The starting design is a nanobody of 119 residues, modelled against a TIGR02647 family protein from Methylophaga sp. It meets a surface made mostly of loops, using all three CDRs and a stretch of its framework. All structures and outcomes here are computational predictions, not experimental measurements.

Target sequence, possibly one domain of the protein: MQQQKIDQIEVLLQFDPSNTLQGIKIHHSTARDGLVEAAQQLFNNGLITQPDGGYLTDLGHETAEHLHTAIQLMSPAN

Starting nanobody: QVQLVESGGGLVQAGGSLRLSCTASGRTDDLWLSAWFRQAPGKEREFLATVDLDDGSTYYMDSVKGRFTISRDKGKNTVYLQMDSLKPEDTAVYYCTALDDDDTDYDYWGQGTQVTVSS

Here is the predicted structure of the unmutated complex.
């Protein structure tokens, strides 16, 4: 899996799909450059509302739900 | 500190319109995004739309796209939600939020305004 995809997944997982009430910002001053670029790619692909974060779109919410479900199913003994 | 106050809720017939307002006070210079959420009876709160307070760009969830319009008045620290073609399913408490551009990703919340759409 390419590092760019890993970074995009990391950004999406910062959003809680069970609680979409919190907006997220990827701060240029503290985030590594890979996450800054990943947020922009997610925005360009219509998964988040702003180039540096914001809220999940309809597509972003669906994508994040799939990612969280996959991670949950990989967890031991739930 | 930021305080948000919503207004404009009320009772309206299906097919009607309402305009909600959200006025921010306090240290508003660092606010990045404003958004509207709603909570219908027995349901979880749901994100509806957001506006970027710097450049005015917007996003709408599919459930309200084409019927609701979010906008801002730069001079009044006020965000609006124009709601047209209202349906009974839009009955909810509507909440205004603002997200700080600061390091904490903190959302400020208003107390909400009730919208009731009669059939």
């Amino acid at each position: 899996m390419q590092q760019q995809k890993i970074d995009q997944i990391e950004v999406l997982l910062q959003f809680d799909p069970s609680n979409t009430l919190q907006g997220i910002k990827i701060h240029h001053s503290t985030a590594r450059d890979g996450l800054v670029e990943a947020a922009q790619q997610l925005f360009n692909n219509g998964l988040i509302t702003q180039p540096d974060g914001g809220y999940l779109t309809d597509l972003g919410h669906e994508t994040a739900e799939h990612l969280h479900t996959a991670i949950q199913l990989m967890s031991p003994a739930n | 500190q930021v305080q948000l106050v919503e207004s404009g809720g009320g009772l309206v017939q299906a097919g009607g319109s309402l305009r909600l307002s959200c006025t921010a006070s306090g240290r508003t210079d660092d606010l990045w995004l404003s958004a509207w959420f709603r909570q219908a009876p027995g349901k979880e709160r749901e994100f509806l739309a957001t506006v970027d307070l710097d450049d005015g760009s917007t996003y709408y969830m599919d459930s309200v796209k084409g019927r609701f319009t979010i906008s801002r008045d730069k001079g009044k620290n006020t965000v609006y939600l124009q709601m047209d073609s209202l349906k009974p399913e839009d009955t909810a408490v509507y909440y205004c939020t603002a997200l700080d551009d600061d390091d904490t990703d903190y959302d400020y919340w208003g107390q909400g305004t009730q919208v009731t759409v009669s059939s």

Residues are numbered sequentially along each chain, not by an antibody scheme.

The binder's L33, A35, F37, F47 and T50 gather around target Y55, while its F37, R45 and W109 lie against target L21. CDR1 rests W32 on target K25, Q50 and the D52 to G54 stretch. In CDR2, binder D52 hydrogen bonds to target Q50, and Y59 lies over target T49 and T57. CDR3 follows the target loop from G23 to H27, where binder D101 forms a salt bridge with K25. Each mutant is compared with the best design so far, and its swaps are kept only if it ranks higher.

The first mutant, V51->H in CDR2, ranks better. Neither valine nor histidine keeps a steady hold on the target, so direct contacts do not explain the gain. An effect on the shape of CDR2 is one possibility. H51 is carried forward.

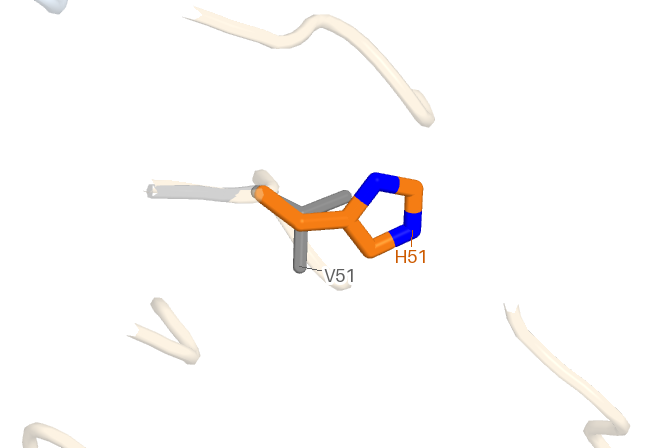
V51->H, with the old side chain in gray and the new in orange; target residues, blue in these close-ups, are too distant to appear here. Only one of the repeated predictions is pictured each time, with dashes for its possible hydrogen bonds; the discussion ignores those that don't recur across predictions.

With Y59->H and L99->W together, computed binding goes down. Histidine still covers target T49 and T57 but gives up the tyrosine's hydrogen bonds to target D58. Tryptophan spreads from target G23 onto I24 and K25, while binder D101 stops packing against K25. The larger ring may crowd its neighbors, though either swap could be responsible.

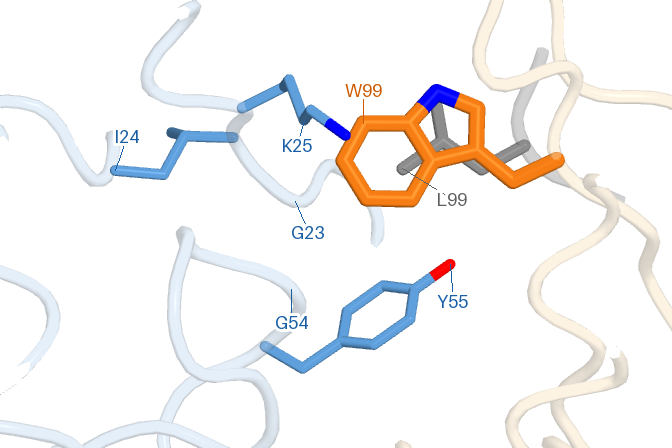
L99->W beside target G23, I24 and K25.

The aromatic set W32->F, Y59->W and L99->F ranks far lower. The calculation finds no reliable placement for this mutant, so there are no new contacts to read. Three separate footholds change at once, on target K25, T49 and G23, and the loss cannot be traced to any one of them.

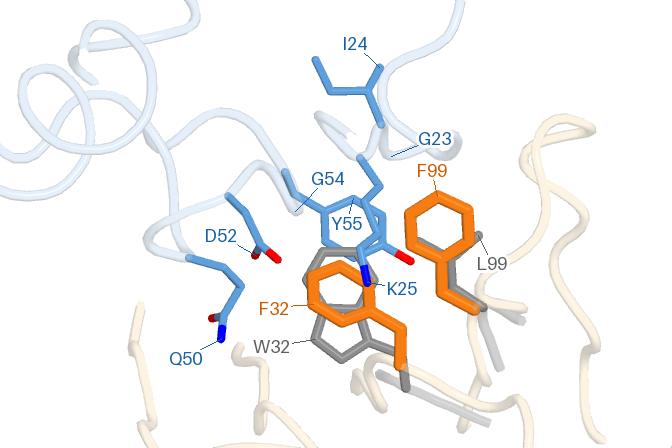
W32->F and L99->F, with target G23, K25, Q50 and D52.

Pairing L33->V with D105->E is expected to hurt badly. Leucine reaches both target Q50 and Y55, whereas the shorter valine reaches only Q50, and binder T50 loses Y55 as well. Glutamate trades the hydrogen bond to target H27 for one to the K25 backbone. Thinner packing around the Y55 ring is a plausible cost.

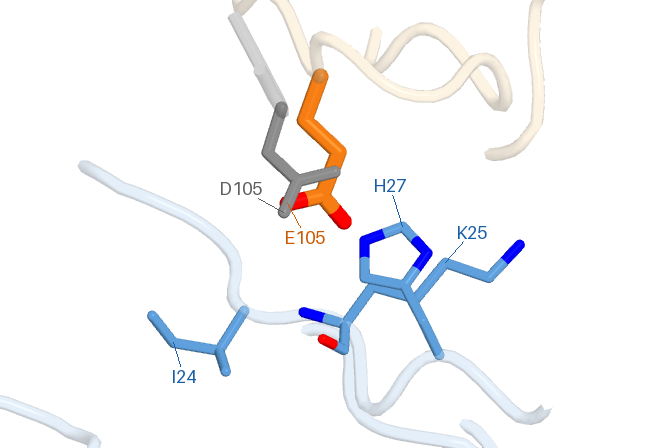
D105->E near target I24, K25 and H27.

When L33->A joins D101->L, computed binding falls steeply, and the model cannot settle on a complex. Alanine removes most of the side chain that lay on target Q50 and Y55. Leucine cannot supply the negative charge that paired with target K25. Their separate effects are unknown.

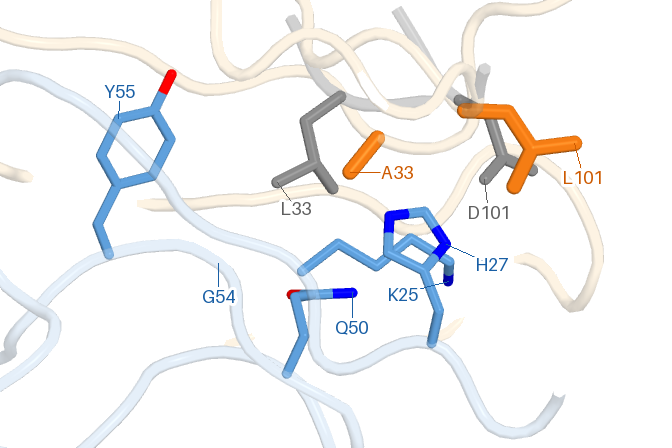
L33->A and D101->L, with target K25, H27, Q50 and Y55.

The double glutamine mutant, L33->Q and D105->Q, ranks far worse and has no dependable pose. It puts a polar amide where leucine met target Y55, and it lengthens and neutralizes the residue that bonded to target H27. An amide may be a poor substitute for hydrocarbon beside the tyrosine ring, but this pair does not test that alone.

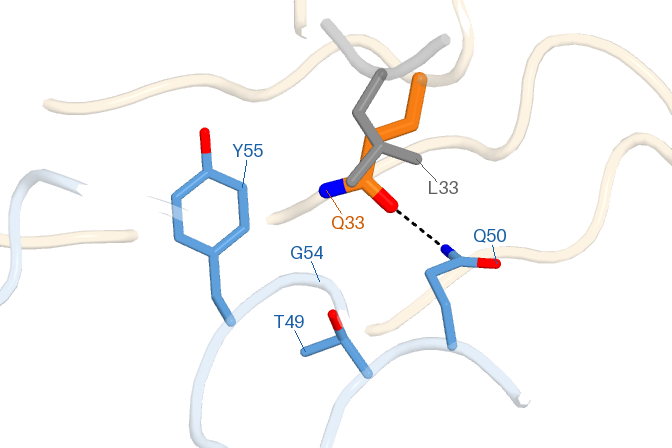
L33->Q among target T49, Q50, G54 and Y55.

Y59->L with D107->E ranks much lower. Aspartate 107 only grazes the target in the best design so far, and the longer glutamate reaches hydrogen bonds with target Q22, Y55 and the G23 backbone. Leucine 59, however, keeps only target T49, letting go of T57 and D58, and binder D62 loses its bond to D58. The losses at this edge may outweigh the new bonds in CDR3.

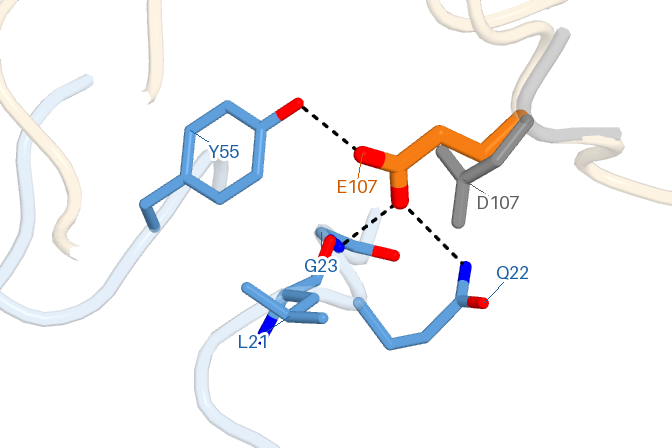
D107->E facing target L21, Q22, G23 and Y55.

Next come D52->S, Y59->D and D107->I, which together are expected to hurt a great deal. Serine drops the hydrogen bond to target Q50. Aspartate 59 retains only target T49 and brings a negative charge toward the acidic target D58. Isoleucine touches target L21, but its side chain cannot hydrogen bond. Once more, a smaller residue at 59 leaves target T57 without that cover.

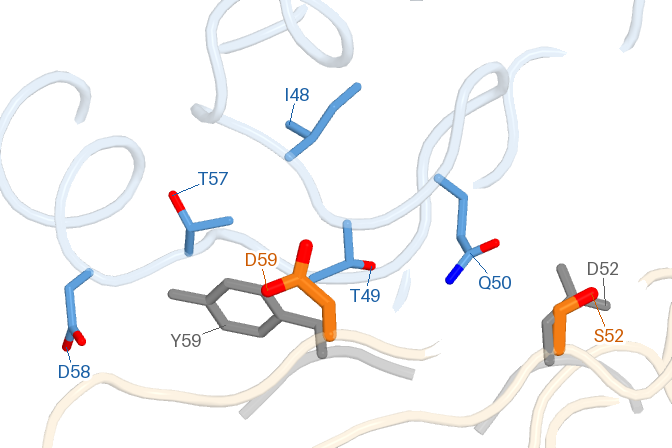
Y59->D and D52->S, with target T49, Q50, T57 and D58.

For the combination of D52->R, Y59->W and D107->Q, computed binding goes up. Arginine keeps the hydrogen bond to target Q50 and adds a salt bridge with the target's own D52, although it also comes close to the positive target K25. Tryptophan covers target T49 and T57 without bonding to D58, so those bonds appear dispensable.

Glutamine 107 hydrogen bonds to target Y55 and to the backbone of L21 and G23. Unlike aspartate, its amide can donate hydrogen bonds as well as accept them, which suits an exposed loop backbone. Binder T50 and T97 also gain bonds, to target Q50 and Y55 respectively. No one swap can claim the improvement, and all three are kept.

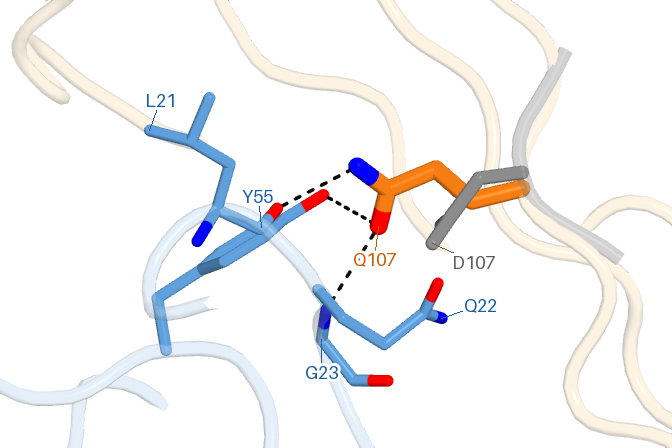
D107->Q against target L21, Q22, G23 and Y55.

The mutant with L33->N and R52->N ranks worse. Asparagine 33 bonds to target Q50 but no longer packs on Y55. Asparagine 52, short and neutral, scarcely reaches target Q50 or D52, and the salt bridge is gone. The bonds just gained by binder T50 and T97 also disappear. The new polar contact seems a poor exchange for the lost packing and charge pairing.

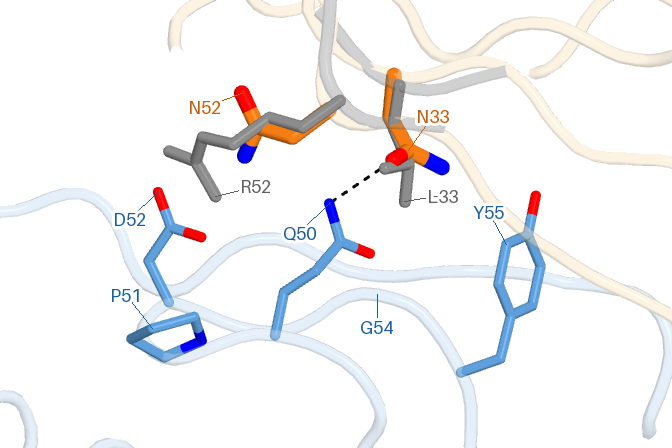
R52->N and L33->N near target Q50, D52 and Y55.

D105->G combined with Q107->N lowers computed binding. Glycine gives up target H27 and bonds through its backbone to target Q22, while binder D101 takes over at H27. Asparagine, a methylene shorter than glutamine, keeps the bonds to target L21 and Y55 but loses the G23 bond and the packing on Y55. Reach may matter at 107, though the glycine clouds the comparison.

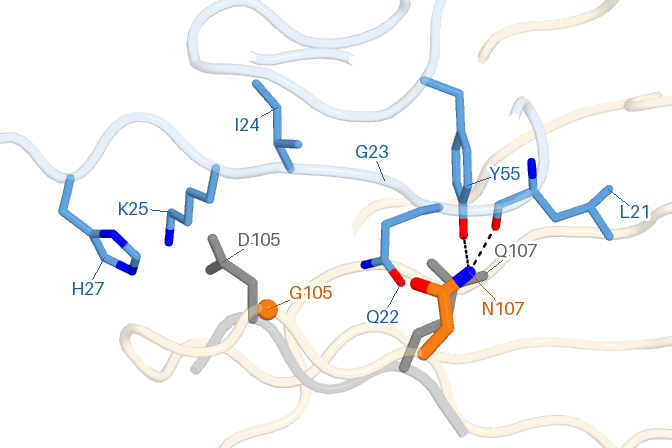
Q107->N and D105->G along target L21 to H27, with Y55 nearby.

Three CDR3 swaps, T97->F, L99->S and D105->N, rank far lower and yield no trustworthy complex. Phenylalanine replaces the hydroxyl that bonded to target Y55 with a bulky ring. Serine shrinks the side chain over target G23, and asparagine removes the charge beside target H27. Without a pose, the cause stays open.

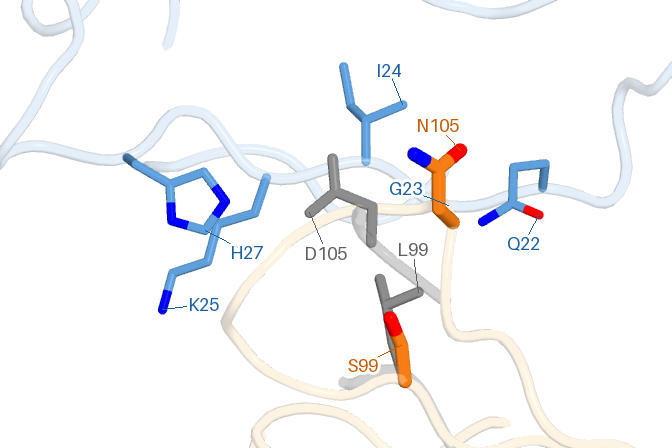
D105->N and L99->S, laid onto the earlier design's pose, near target Q22, G23 and H27.

On its own, L99->I leaves the ranking about where it was. Isoleucine lies on target G23 as leucine does and also touches Y55. The position tolerates different branching, but the added contact brings no evident benefit, and L99 stays.

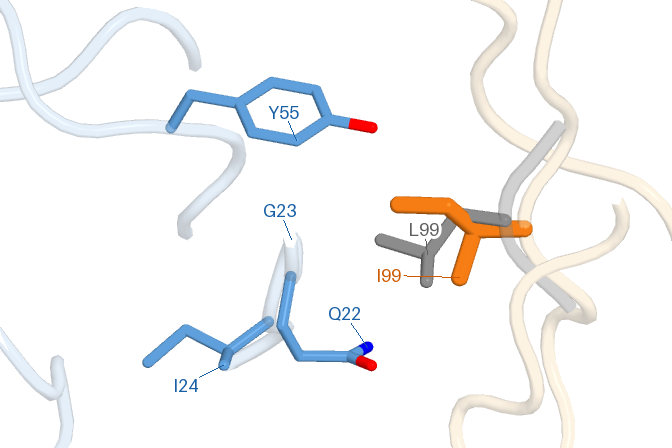
L99->I beside target G23 and Y55.

The hydrophobic trio L33->M, T50->I and L99->F is expected to hurt. Methionine holds target Y55 but loses Q50. Isoleucine packs on both, yet lacks the hydroxyl with which threonine bonded to Q50. Phenylalanine extends to target I24, and binder T97 loses its bond to Y55. Extra nonpolar bulk apparently does not make up for these polar partners.

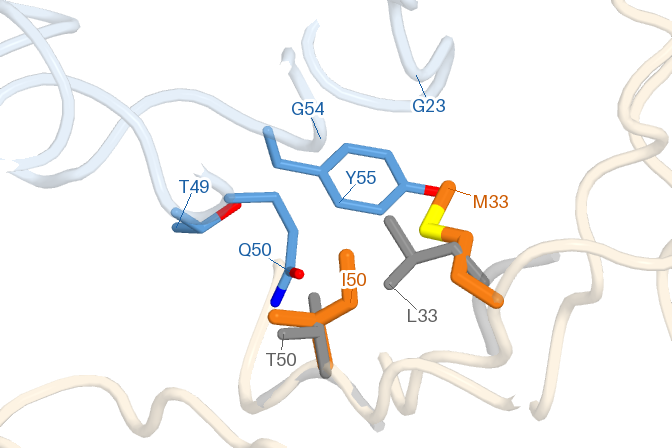
T50->I and L33->M around target T49, Q50 and Y55.

With S57->L and D105->G, the design ranks higher. Serine 57 hardly meets target Q50, whereas leucine packs against target F43, Q50 and P51 and bonds to Q50 through its backbone. A phenyl ring and a proline offer the kind of nonpolar surface that suits leucine. Binder R52 now lies on target P51 and away from K25, keeping its salt bridge but losing its bond to Q50.

Glycine 105 again exchanges target H27 for a backbone bond to Q22, and binder Q107 bonds to Q22 too. Since the same glycine appeared in a mutant that ranked worse, leucine is the likelier source of the gain, although neither is tested alone. Both are carried forward.

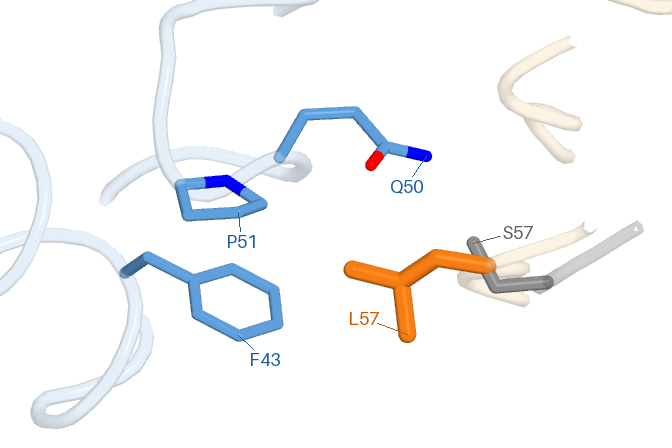
S57->L against target F43, Q50 and P51.

W32->F, W59->Y and Q107->H send computed binding sharply down. Phenylalanine still meets target K25 and D52, and tyrosine still meets target T49 and T57. Histidine preserves most of glutamine's bonds, losing the one to target Q22 and the packing on Y55. These modest changes do not explain so large a drop, and a similar set of partners need not mean a similar fit.

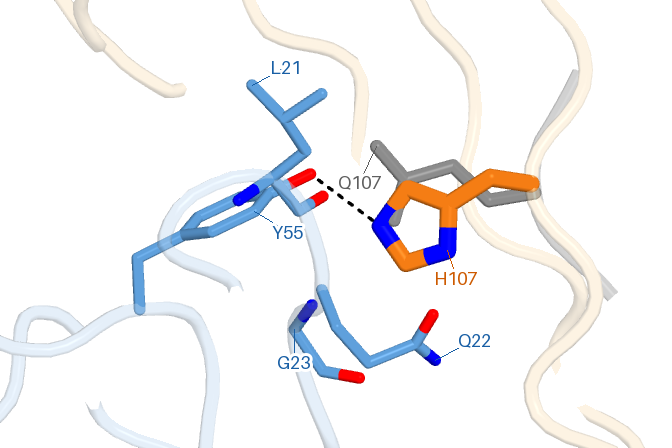
Q107->H with target L21, Q22, G23 and Y55.

The polar set W32->Q, T50->N and D101->S ranks about the same. Glutamine leaves target D52 but hydrogen bonds to K25, and asparagine bonds to both target T49 and Q50. Serine gives up the salt bridge with target K25. The new bonds may offset the losses, so neither the tryptophan nor that salt bridge looks indispensable in this combination. None of the swaps is kept.

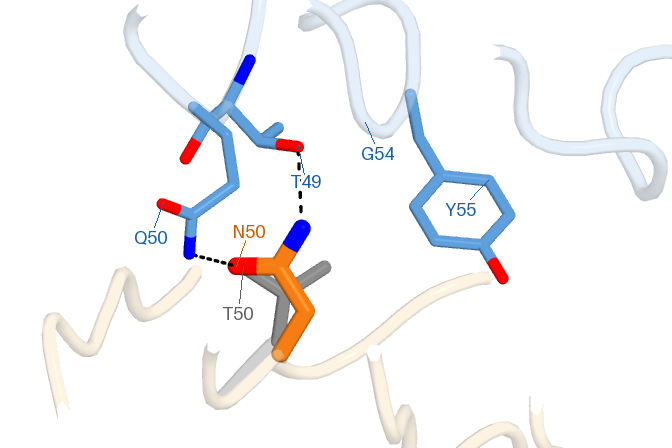
T50->N among target T49, Q50, G54 and Y55.

S34->T in CDR1 makes no appreciable difference to computed binding. Neither residue has a lasting contact with the target, so the added methyl group has nothing there to pack against. S34 remains.

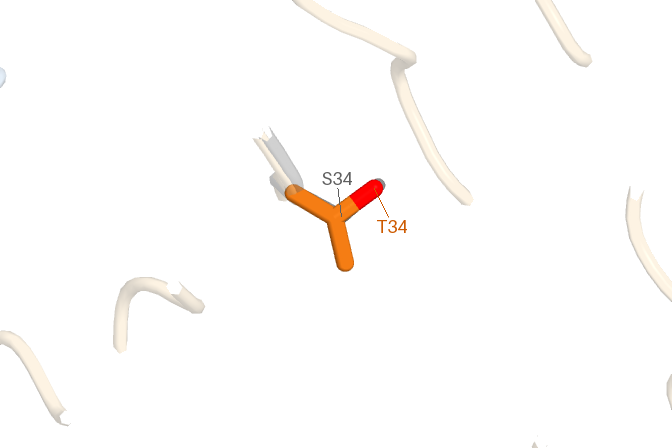
S34->T, with no target residue near enough to be drawn.

The single swap L99->T ranks level with the best design so far. Threonine loses the packing on target G23 and only brushes Y55, which suggests that leucine's contact contributes little. The swap is not adopted.

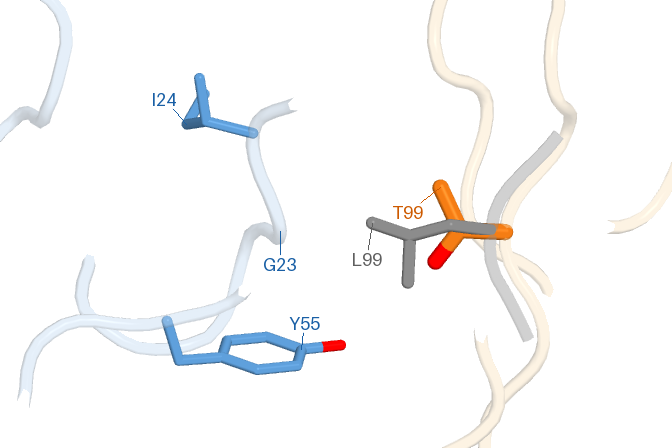
L99->T near target G23, I24 and Y55.

The best design overall carries V51->H, D52->R, S57->L, Y59->W, D105->G and D107->Q. It ranks far better than the start, and its interface is predicted with confidence.

Final nanobody: QVQLVESGGGLVQAGGSLRLSCTASGRTDDLWLSAWFRQAPGKEREFLATHRLDDGLTWYMDSVKGRFTISRDKGKNTVYLQMDSLKPEDTAVYYCTALDDDDTGYQYWGQGTQVTVSS

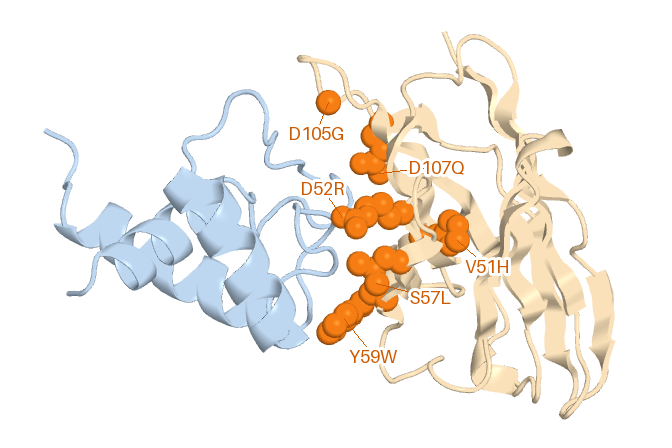
The whole final complex, with the target in pale blue, the binder in pale orange and the side chains that differ from the start as orange spheres.

For this target, the predictions favor nonpolar cover for Y55 and L21, supplied by binder L33, A35, F37, F47 and W109 with help from R45. Every mutant that replaces L33 ranks lower, though always in company with other swaps. In CDR2 the predictions favor a hydrogen-bonding side chain at 50 for target Q50, arginine at 52 for target D52, leucine at 57 for target F43 and P51, and a broad ring at 59 across target T49 and T57. Histidine at 51 is preferred for reasons the contacts do not reveal.

In CDR3, the favored residue at 107 is glutamine, long enough to link the target's L21 to G23 backbone with Y55, and it is accompanied by glycine at 105. Target K25 has a polar partner in the highest-ranking designs, either the charge of binder D101 or an amide at 32. Position 99 accepts leucine, isoleucine or threonine. The changes to avoid, judging from mutants with several swaps each, are shorter or polar residues at 33, small ones at 52 and 59, phenylalanine at 32 and aromatic bulk at 99.